Substitutions in a minibinder against a Gnk2-homologous domain

The target was a Gnk2-homologous domain-containing protein from Myrtoideae.

Target sequence: MKSPSRVAIMLMLSPLMFNVAKGATHTGIVYWACNTGSYSSGDPYANSLAYLLEHMVTVTSNHANYNYSTASPYPTAIAYGHVICSQALSYSDCGICMSFVKSQILAICPDSLGAQVKLEDCRTRYKNYSFSG

Starting binder sequence: FTGQIKDDDGKPVIVYDNDDEFDEDQKELIIEVDGKPYTLTPDDPDFEKYKKVAKKLYELWKQ

Backbone model:
Amino acid sequence: MKSPSRVAIMLMLSPLMFNVAKGATHTGIVYWACNTGSYSSGDPYANSLAYLLEHMVTVTSNHANYNYSTASPYPTAIAYGHVICSQALSYSDCGICMSFVKSQILAICPDSLGAQVKLEDCRTRYKNYSFSG
Amino acid sequence: FTGQIKDDDGKPVIVYDNDDEFDEDQKELIIEVDGKPYTLTPDDPDFEKYKKVAKKLYELWKQ
Repeated sequence: MKSPSRVAIMLMLSPLMFNVAKGATHTGIVYWACNTGSYSSGDPYANSLAYLLEHMVTVTSNHANYNYSTASPYPTAIAYGHVICSQALSYSDCGICMSFVKSQILAICPDSLGAQVKLEDCRTRYKNYSFSG
Repeated sequence: FTGQIKDDDGKPVIVYDNDDEFDEDQKELIIEVDGKPYTLTPDDPDFEKYKKVAKKLYELWKQ
């Protein structure tokens, strides 16, 4: 290793550039919409939604066409979700997009009964009732 | 519902308190552009521009 300071500078810029590039590359939200109806943090729907969103982040890149619809597994207060990644993405990039859009939908539409966020390369939507599409 | 979409100039526009049904005869729009709120009426020259933005958001929401 030649110079620790040159490598350290590149490494410091590289990790920050990875984080900044991820944020800078796709902070350009295409649209968002939040239901005006909300739930309280003690509502069982909160647990259903938290499960649903994390589950979709975990599994969508492994599903055909990166197109996945599912529902929370509990018998009541069911949250329904649908996600799509662009088919041009690698499965790793679809996973990154899904993690980012999960963070965005929770930040933009806190405690909302239904919401959708469309980024350039992926979209997440959830509702408190069954839907297709 | 409340939503955001970019206008023709690429500026993010938030449209507040939309009904579940879009009213073509509505007389008021509550929007936010560049962090500043506006209440628009048909007398405002920009009213029809932002009514079109609100209609687009409604169509996306209803899907």

Every structure and binding outcome here was predicted rather than measured.

The first step made K6H in the binder's first strand, where lysine only grazed target I29. The variant ranked about level with the parent sequence, meaning the best design so far, and was not kept. Histidine brushed target I29 and V30, so both side chains probably contributed little.

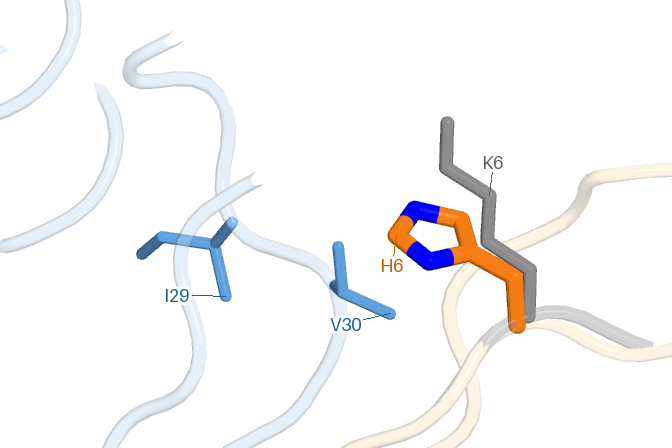
K6H beside target I29 and V30, with the old binder overlaid on the new pose, the old side chain gray, the new orange and target residues blue. Each close-up shows one of several predicted models, with close polar atoms joined by dashes; the text follows the consensus of the predictions, so the two can differ.

Next came L60R/W61K in the binder's helix. L60 had packed against target Y31 and hydrogen-bonded through its backbone to Q116, while W61 covered target A33, C34, N35 and G114. The pair ranked far worse and could not be placed reliably on the target. Two flexible, charged side chains were probably poor replacements for hydrophobic packing.

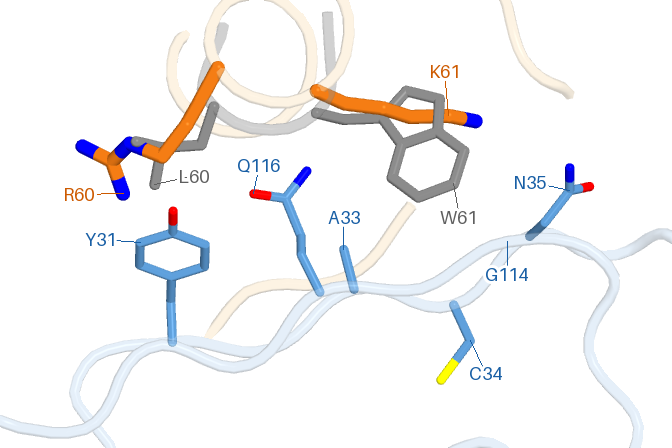
L60R/W61K overlaid on the parent pose, with target Y31, A33, C34, N35, G114 and Q116.

F1M/W61F changed the same tryptophan along with the binder's first residue, which lightly touched target A33 through T36. The ranking hardly moved, and the parent sequence stayed. Binder M1 packed on target A33, and both M1 and binder D20 hydrogen-bonded to target T36. F61 lay against target A33, N35, A115 and Q116, with a backbone bond to K127. Binder Q63 lost its bond to target R125, perhaps offsetting these gains.

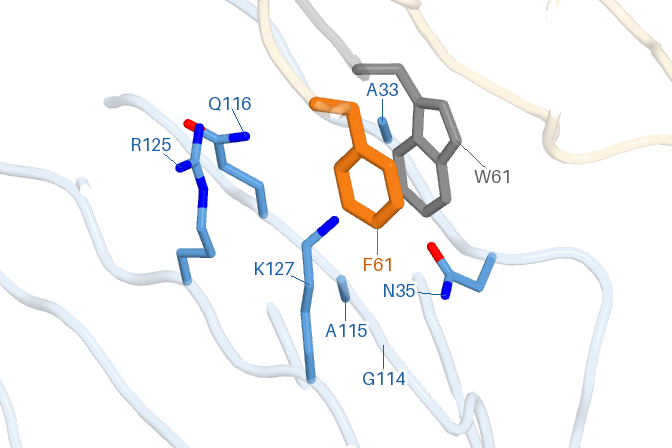
W61F with target A33, N35, G114, A115, Q116, R125 and K127.

T2M/Q4V/W61I altered position 61 and two first-strand residues. Binder T2 and Q4 both rested on target W32, and their backbones paired with those of target C34 and W32, respectively. This variant ranked far worse, with no dependable binding mode. Disturbed strand pairing or loss of the aromatic ring could have been responsible.

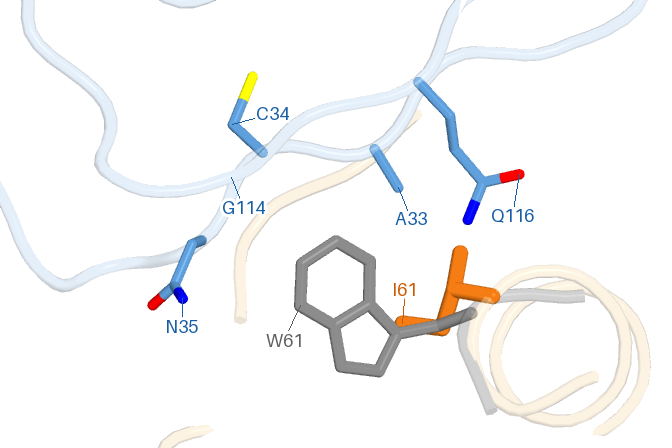
W61I overlaid on the parent pose, with target A33, C34, N35, G114 and Q116.

Q4V alone then replaced the glutamine that lay against target W32. It ranked far worse, and its placement was uncertain, so this substitution was enough to unsettle the modelled interface. Valine can make the same backbone bonds, which suggests that glutamine's reach, shape or polarity mattered.

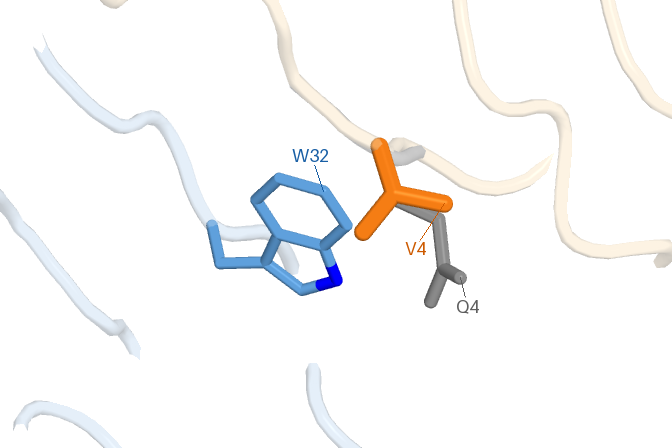
Q4V overlaid on the parent pose, with target W32.

L60F put a ring in place of the helix leucine that contacted target Y31 and Q116. The result ranked worse. Phenylalanine still met Y31, and binder F1 gained packing on target A33, but the backbone bond to Q116 disappeared. The larger side chain may have shifted the end of the helix.

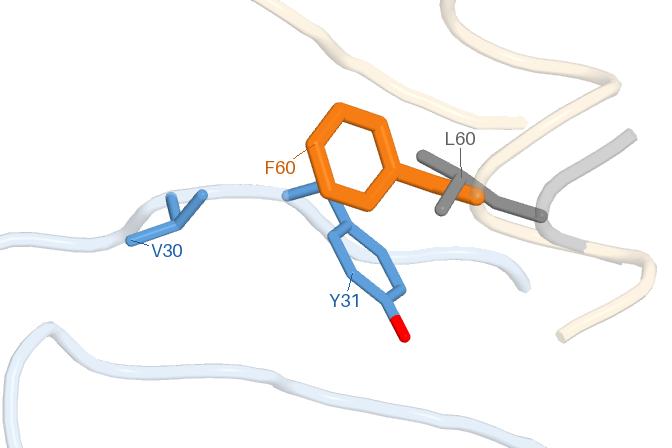
L60F with target V30 and Y31.

Q4I/Q63Y changed the glutamine on target W32 and the binder's last residue, whose backbone bonded to target R125. It ranked far worse and gave no trustworthy pose. Isoleucine branches near the backbone as valine does, making Q4I the likelier cause, though Q63Y was not tested separately.

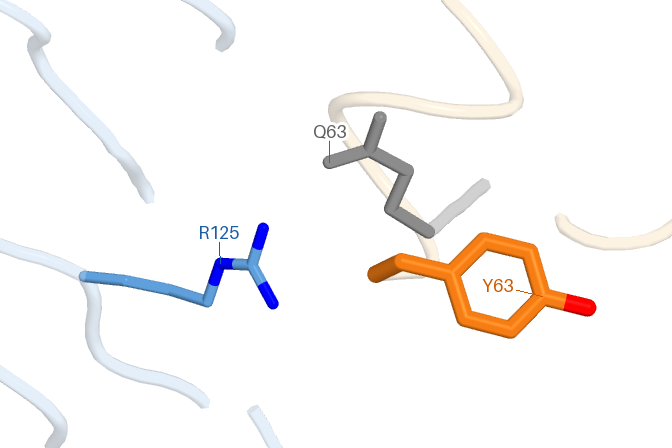
Q63Y with target R125.

F1W enlarged the ring that skimmed target A33 through T36 at the start of the binder's first strand. This step ranked better and became the parent sequence. Tryptophan packed on target A33, and binder Q63 gained a hydrogen bond to target R123. The broader ring probably reached the surface more fully.

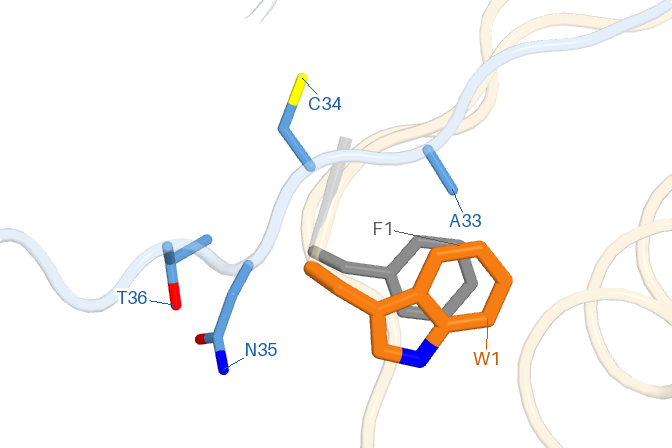
F1W with target A33, C34, N35 and T36.

N18K/D20N/W61F combined two loop positions that lacked steady target contact with W61, which now packed on target A33 and made a backbone bond to Q116. The combination ranked better, and all three were carried forward. Binder N20 settled against target N35 and T36 and bonded to the T36 backbone, a role suited to its amide. F61 retained the tryptophan's contacts and added target N35, although the two contacts gained with F1W were lost. The newly engaged loop may explain the gain, but no substitution was isolated.

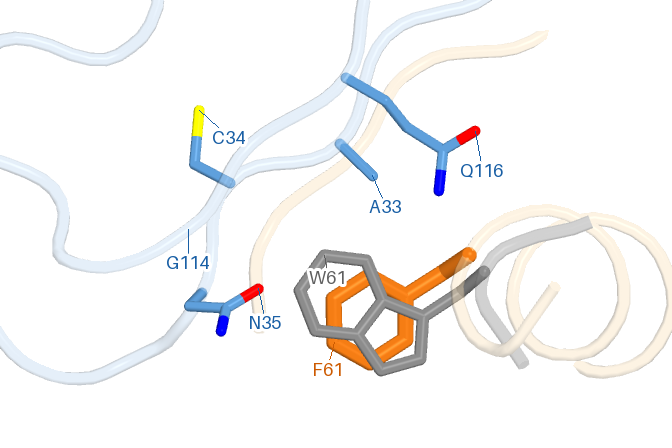
W61F with target A33, C34, N35, G114 and Q116.

T2L replaced the strand threonine that rested on target W32 and paired with C34. The design ranked far worse. Leucine preserved both contacts, while binder L57 lost its packing on target Y31. Threonine's stronger preference for strands may have mattered, as the contacts hardly explain so large a drop.

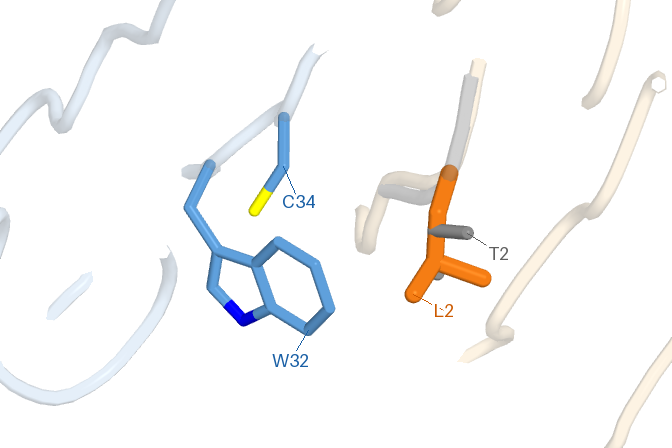
T2L with target W32 and C34.

In the binder's loop, D19S/N20I changed an aspartate that grazed target T36 and the asparagine that engaged N35 and T36. It ranked worse. Neither new residue held a steady contact, and binder I14 lost its packing on target W32, though F61 added target C34 and A115. Isoleucine's side chain cannot hydrogen-bond, which plausibly released the loop.

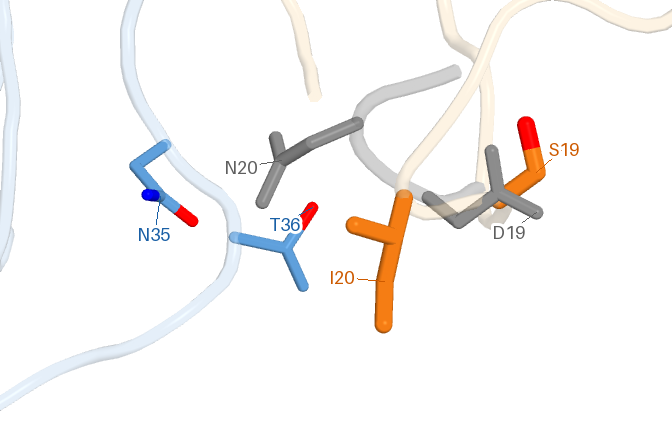
D19S/N20I with target N35 and T36.

G3F/Q4I changed neighbors in the first strand, where glycine lightly touched target W32 and A33 and glutamine packed on W32. The variant ranked far worse, without a reliable pose. This echoed the earlier branched replacements of Q4, leaving the effect of G3F unknown.

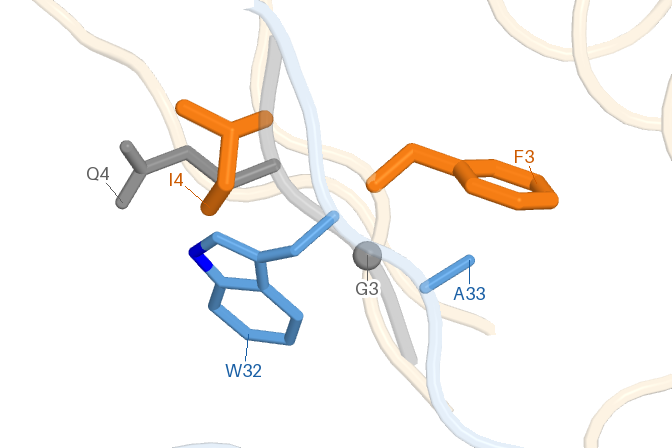
G3F/Q4I overlaid on the parent pose, with target W32 and A33.

Q4Y/I5Y/I14V involved both binder strands: Q4 and I14 had packed on target W32, and I5 on target Y31. Together they ranked far worse. Y4 kept the backbone pairing and lay against target I29, Y31 and W32, but binder Y5 and V14 made only glancing contacts. Losing both isoleucines' packing may have outweighed anything Y4 added.

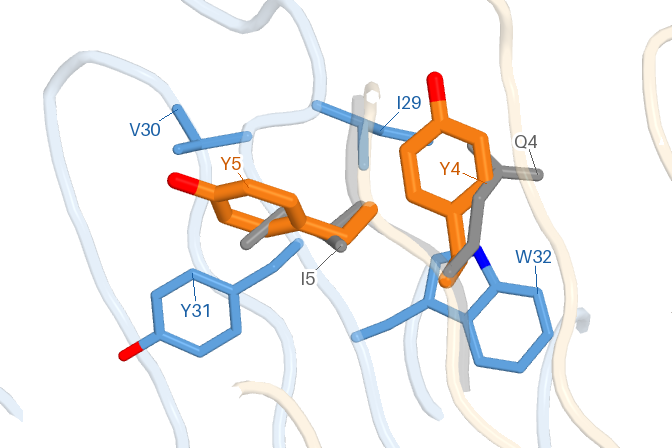
Q4Y/I5Y with target I29, V30, Y31 and W32.

I14Y changed only the second-strand isoleucine on target W32. It ranked worse than the parent sequence. Tyrosine still packed on W32, but binder T2 no longer did, suggesting that the ring crowded a shared surface.

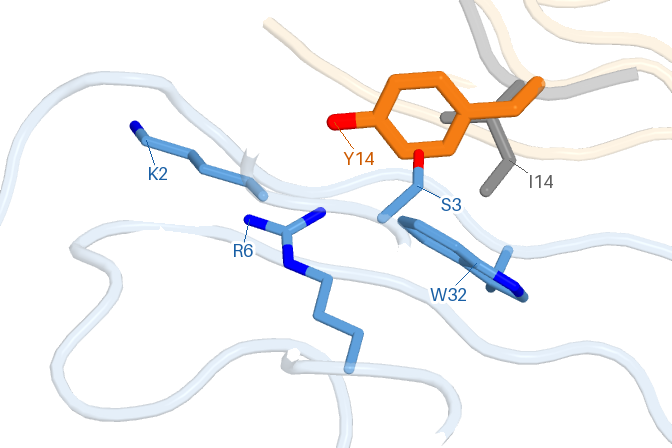
I14Y with target K2, S3, R6 and W32.

D17E/K27E lengthened a second-strand aspartate that brushed target T36 and reversed the charge of a loop lysine with no steady target contact. The pair ranked better and entered the parent sequence. Binder E17 still only brushed T36, and E27 made no lasting contact. The contacts do not explain the gain, though overall charge or the binder's own fold might.

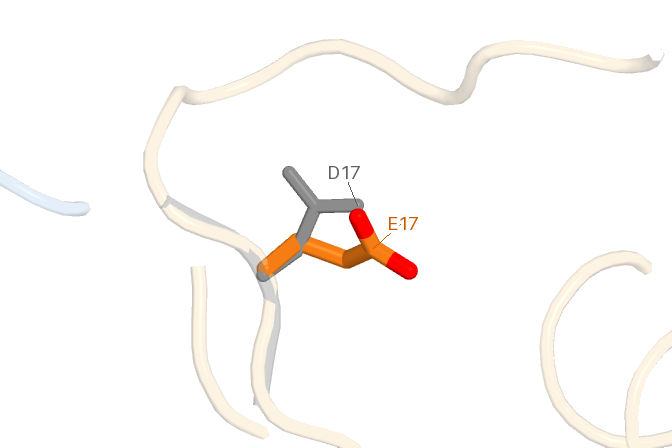
D17E, with the old binder overlaid on the new pose and no target residue near enough to draw.

K6Y/L57Y replaced a strand lysine that grazed target V30 and a helix leucine that packed on target Y31. This step ranked far worse. Y6 skimmed target I29 and V30, while Y57 left Y31 and skimmed target W32 and A33. Binder W1 gained packing on target A33 through N35, but W1 and binder N20 lost their bonds to target T36, and N20 its packing on N35. Extra bulk at position 57 may have tilted the binder.

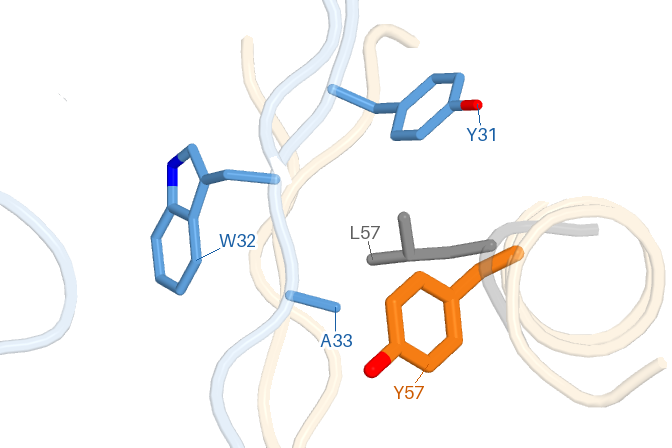
L57Y with target Y31, W32 and A33.

With I14W, the isoleucine against target W32 became a tryptophan. The ranking was far worse, even though the new ring packed on target R6 and W32 and binder Q4 gained a hydrogen bond to W32. The added contacts do not explain this, but together with I14Y it suggests a penalty that grew with ring size.

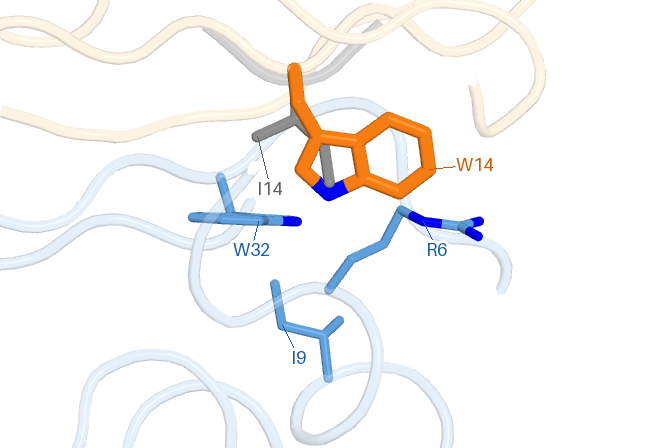
I14W with target R6, I9 and W32.

G3M/K18Y/D19H changed the strand glycine beside target W32 and A33 and two loop residues: K18, whose backbone bonded to target T36, and D19, which grazed it. The variant ranked far worse and had no convincing placement. A side chain at position 3 may have obstructed strand pairing, or the loop may have changed shape.

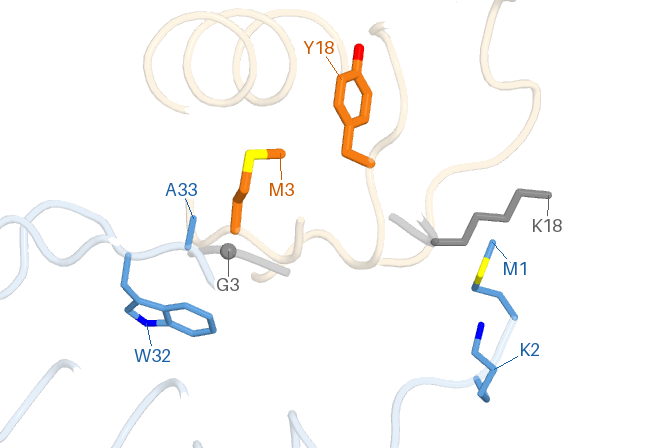
G3M/K18Y overlaid on the parent pose, with target M1, K2, W32 and A33.

The best design carried F1W/D17E/N18K/D20N/K27E/W61F. It ranked far better than the start, with a confidently predicted interface.

Final binder sequence: WTGQIKDDDGKPVIVYEKDNEFDEDQEELIIEVDGKPYTLTPDDPDFEKYKKVAKKLYELFKQ

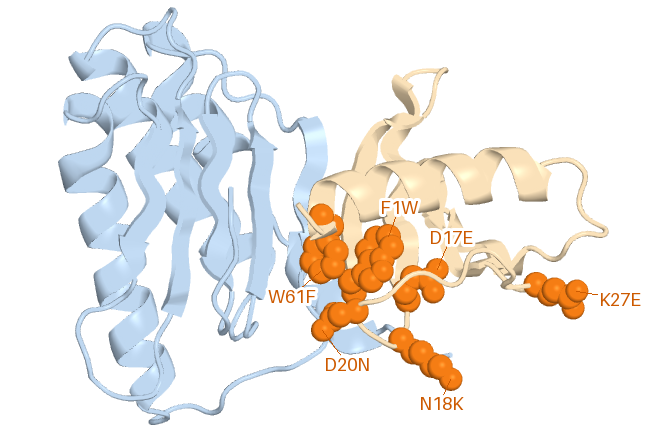
The final complex, with the target pale blue, the binder pale orange and side chains that differ from the start as orange spheres.

Against this target, the predictions favored a binder strand that paired with the backbone of target W32 and C34, with threonine at position 2 and glutamine at 4. They favored medium-sized aliphatic side chains against the target's aromatic rings: binder I14 on W32, and binder I5, L57 and L60 on Y31. Near target A33, tryptophan was preferred to phenylalanine at binder position 1, and either ring was accommodated at 61. The best design also reached target N35 and T36 with a polar loop bearing N20, and made backbone bonds to target T36, Q116 and R125.

The predictions disfavored leucine at binder position 2, valine and probably isoleucine at 4, and aromatic rings at 14 or 60. Combined substitutions also argued, less directly, against replacing G3, putting tyrosine at 5 or 57, making position 20 hydrophobic, or placing positive charges at 60 and 61.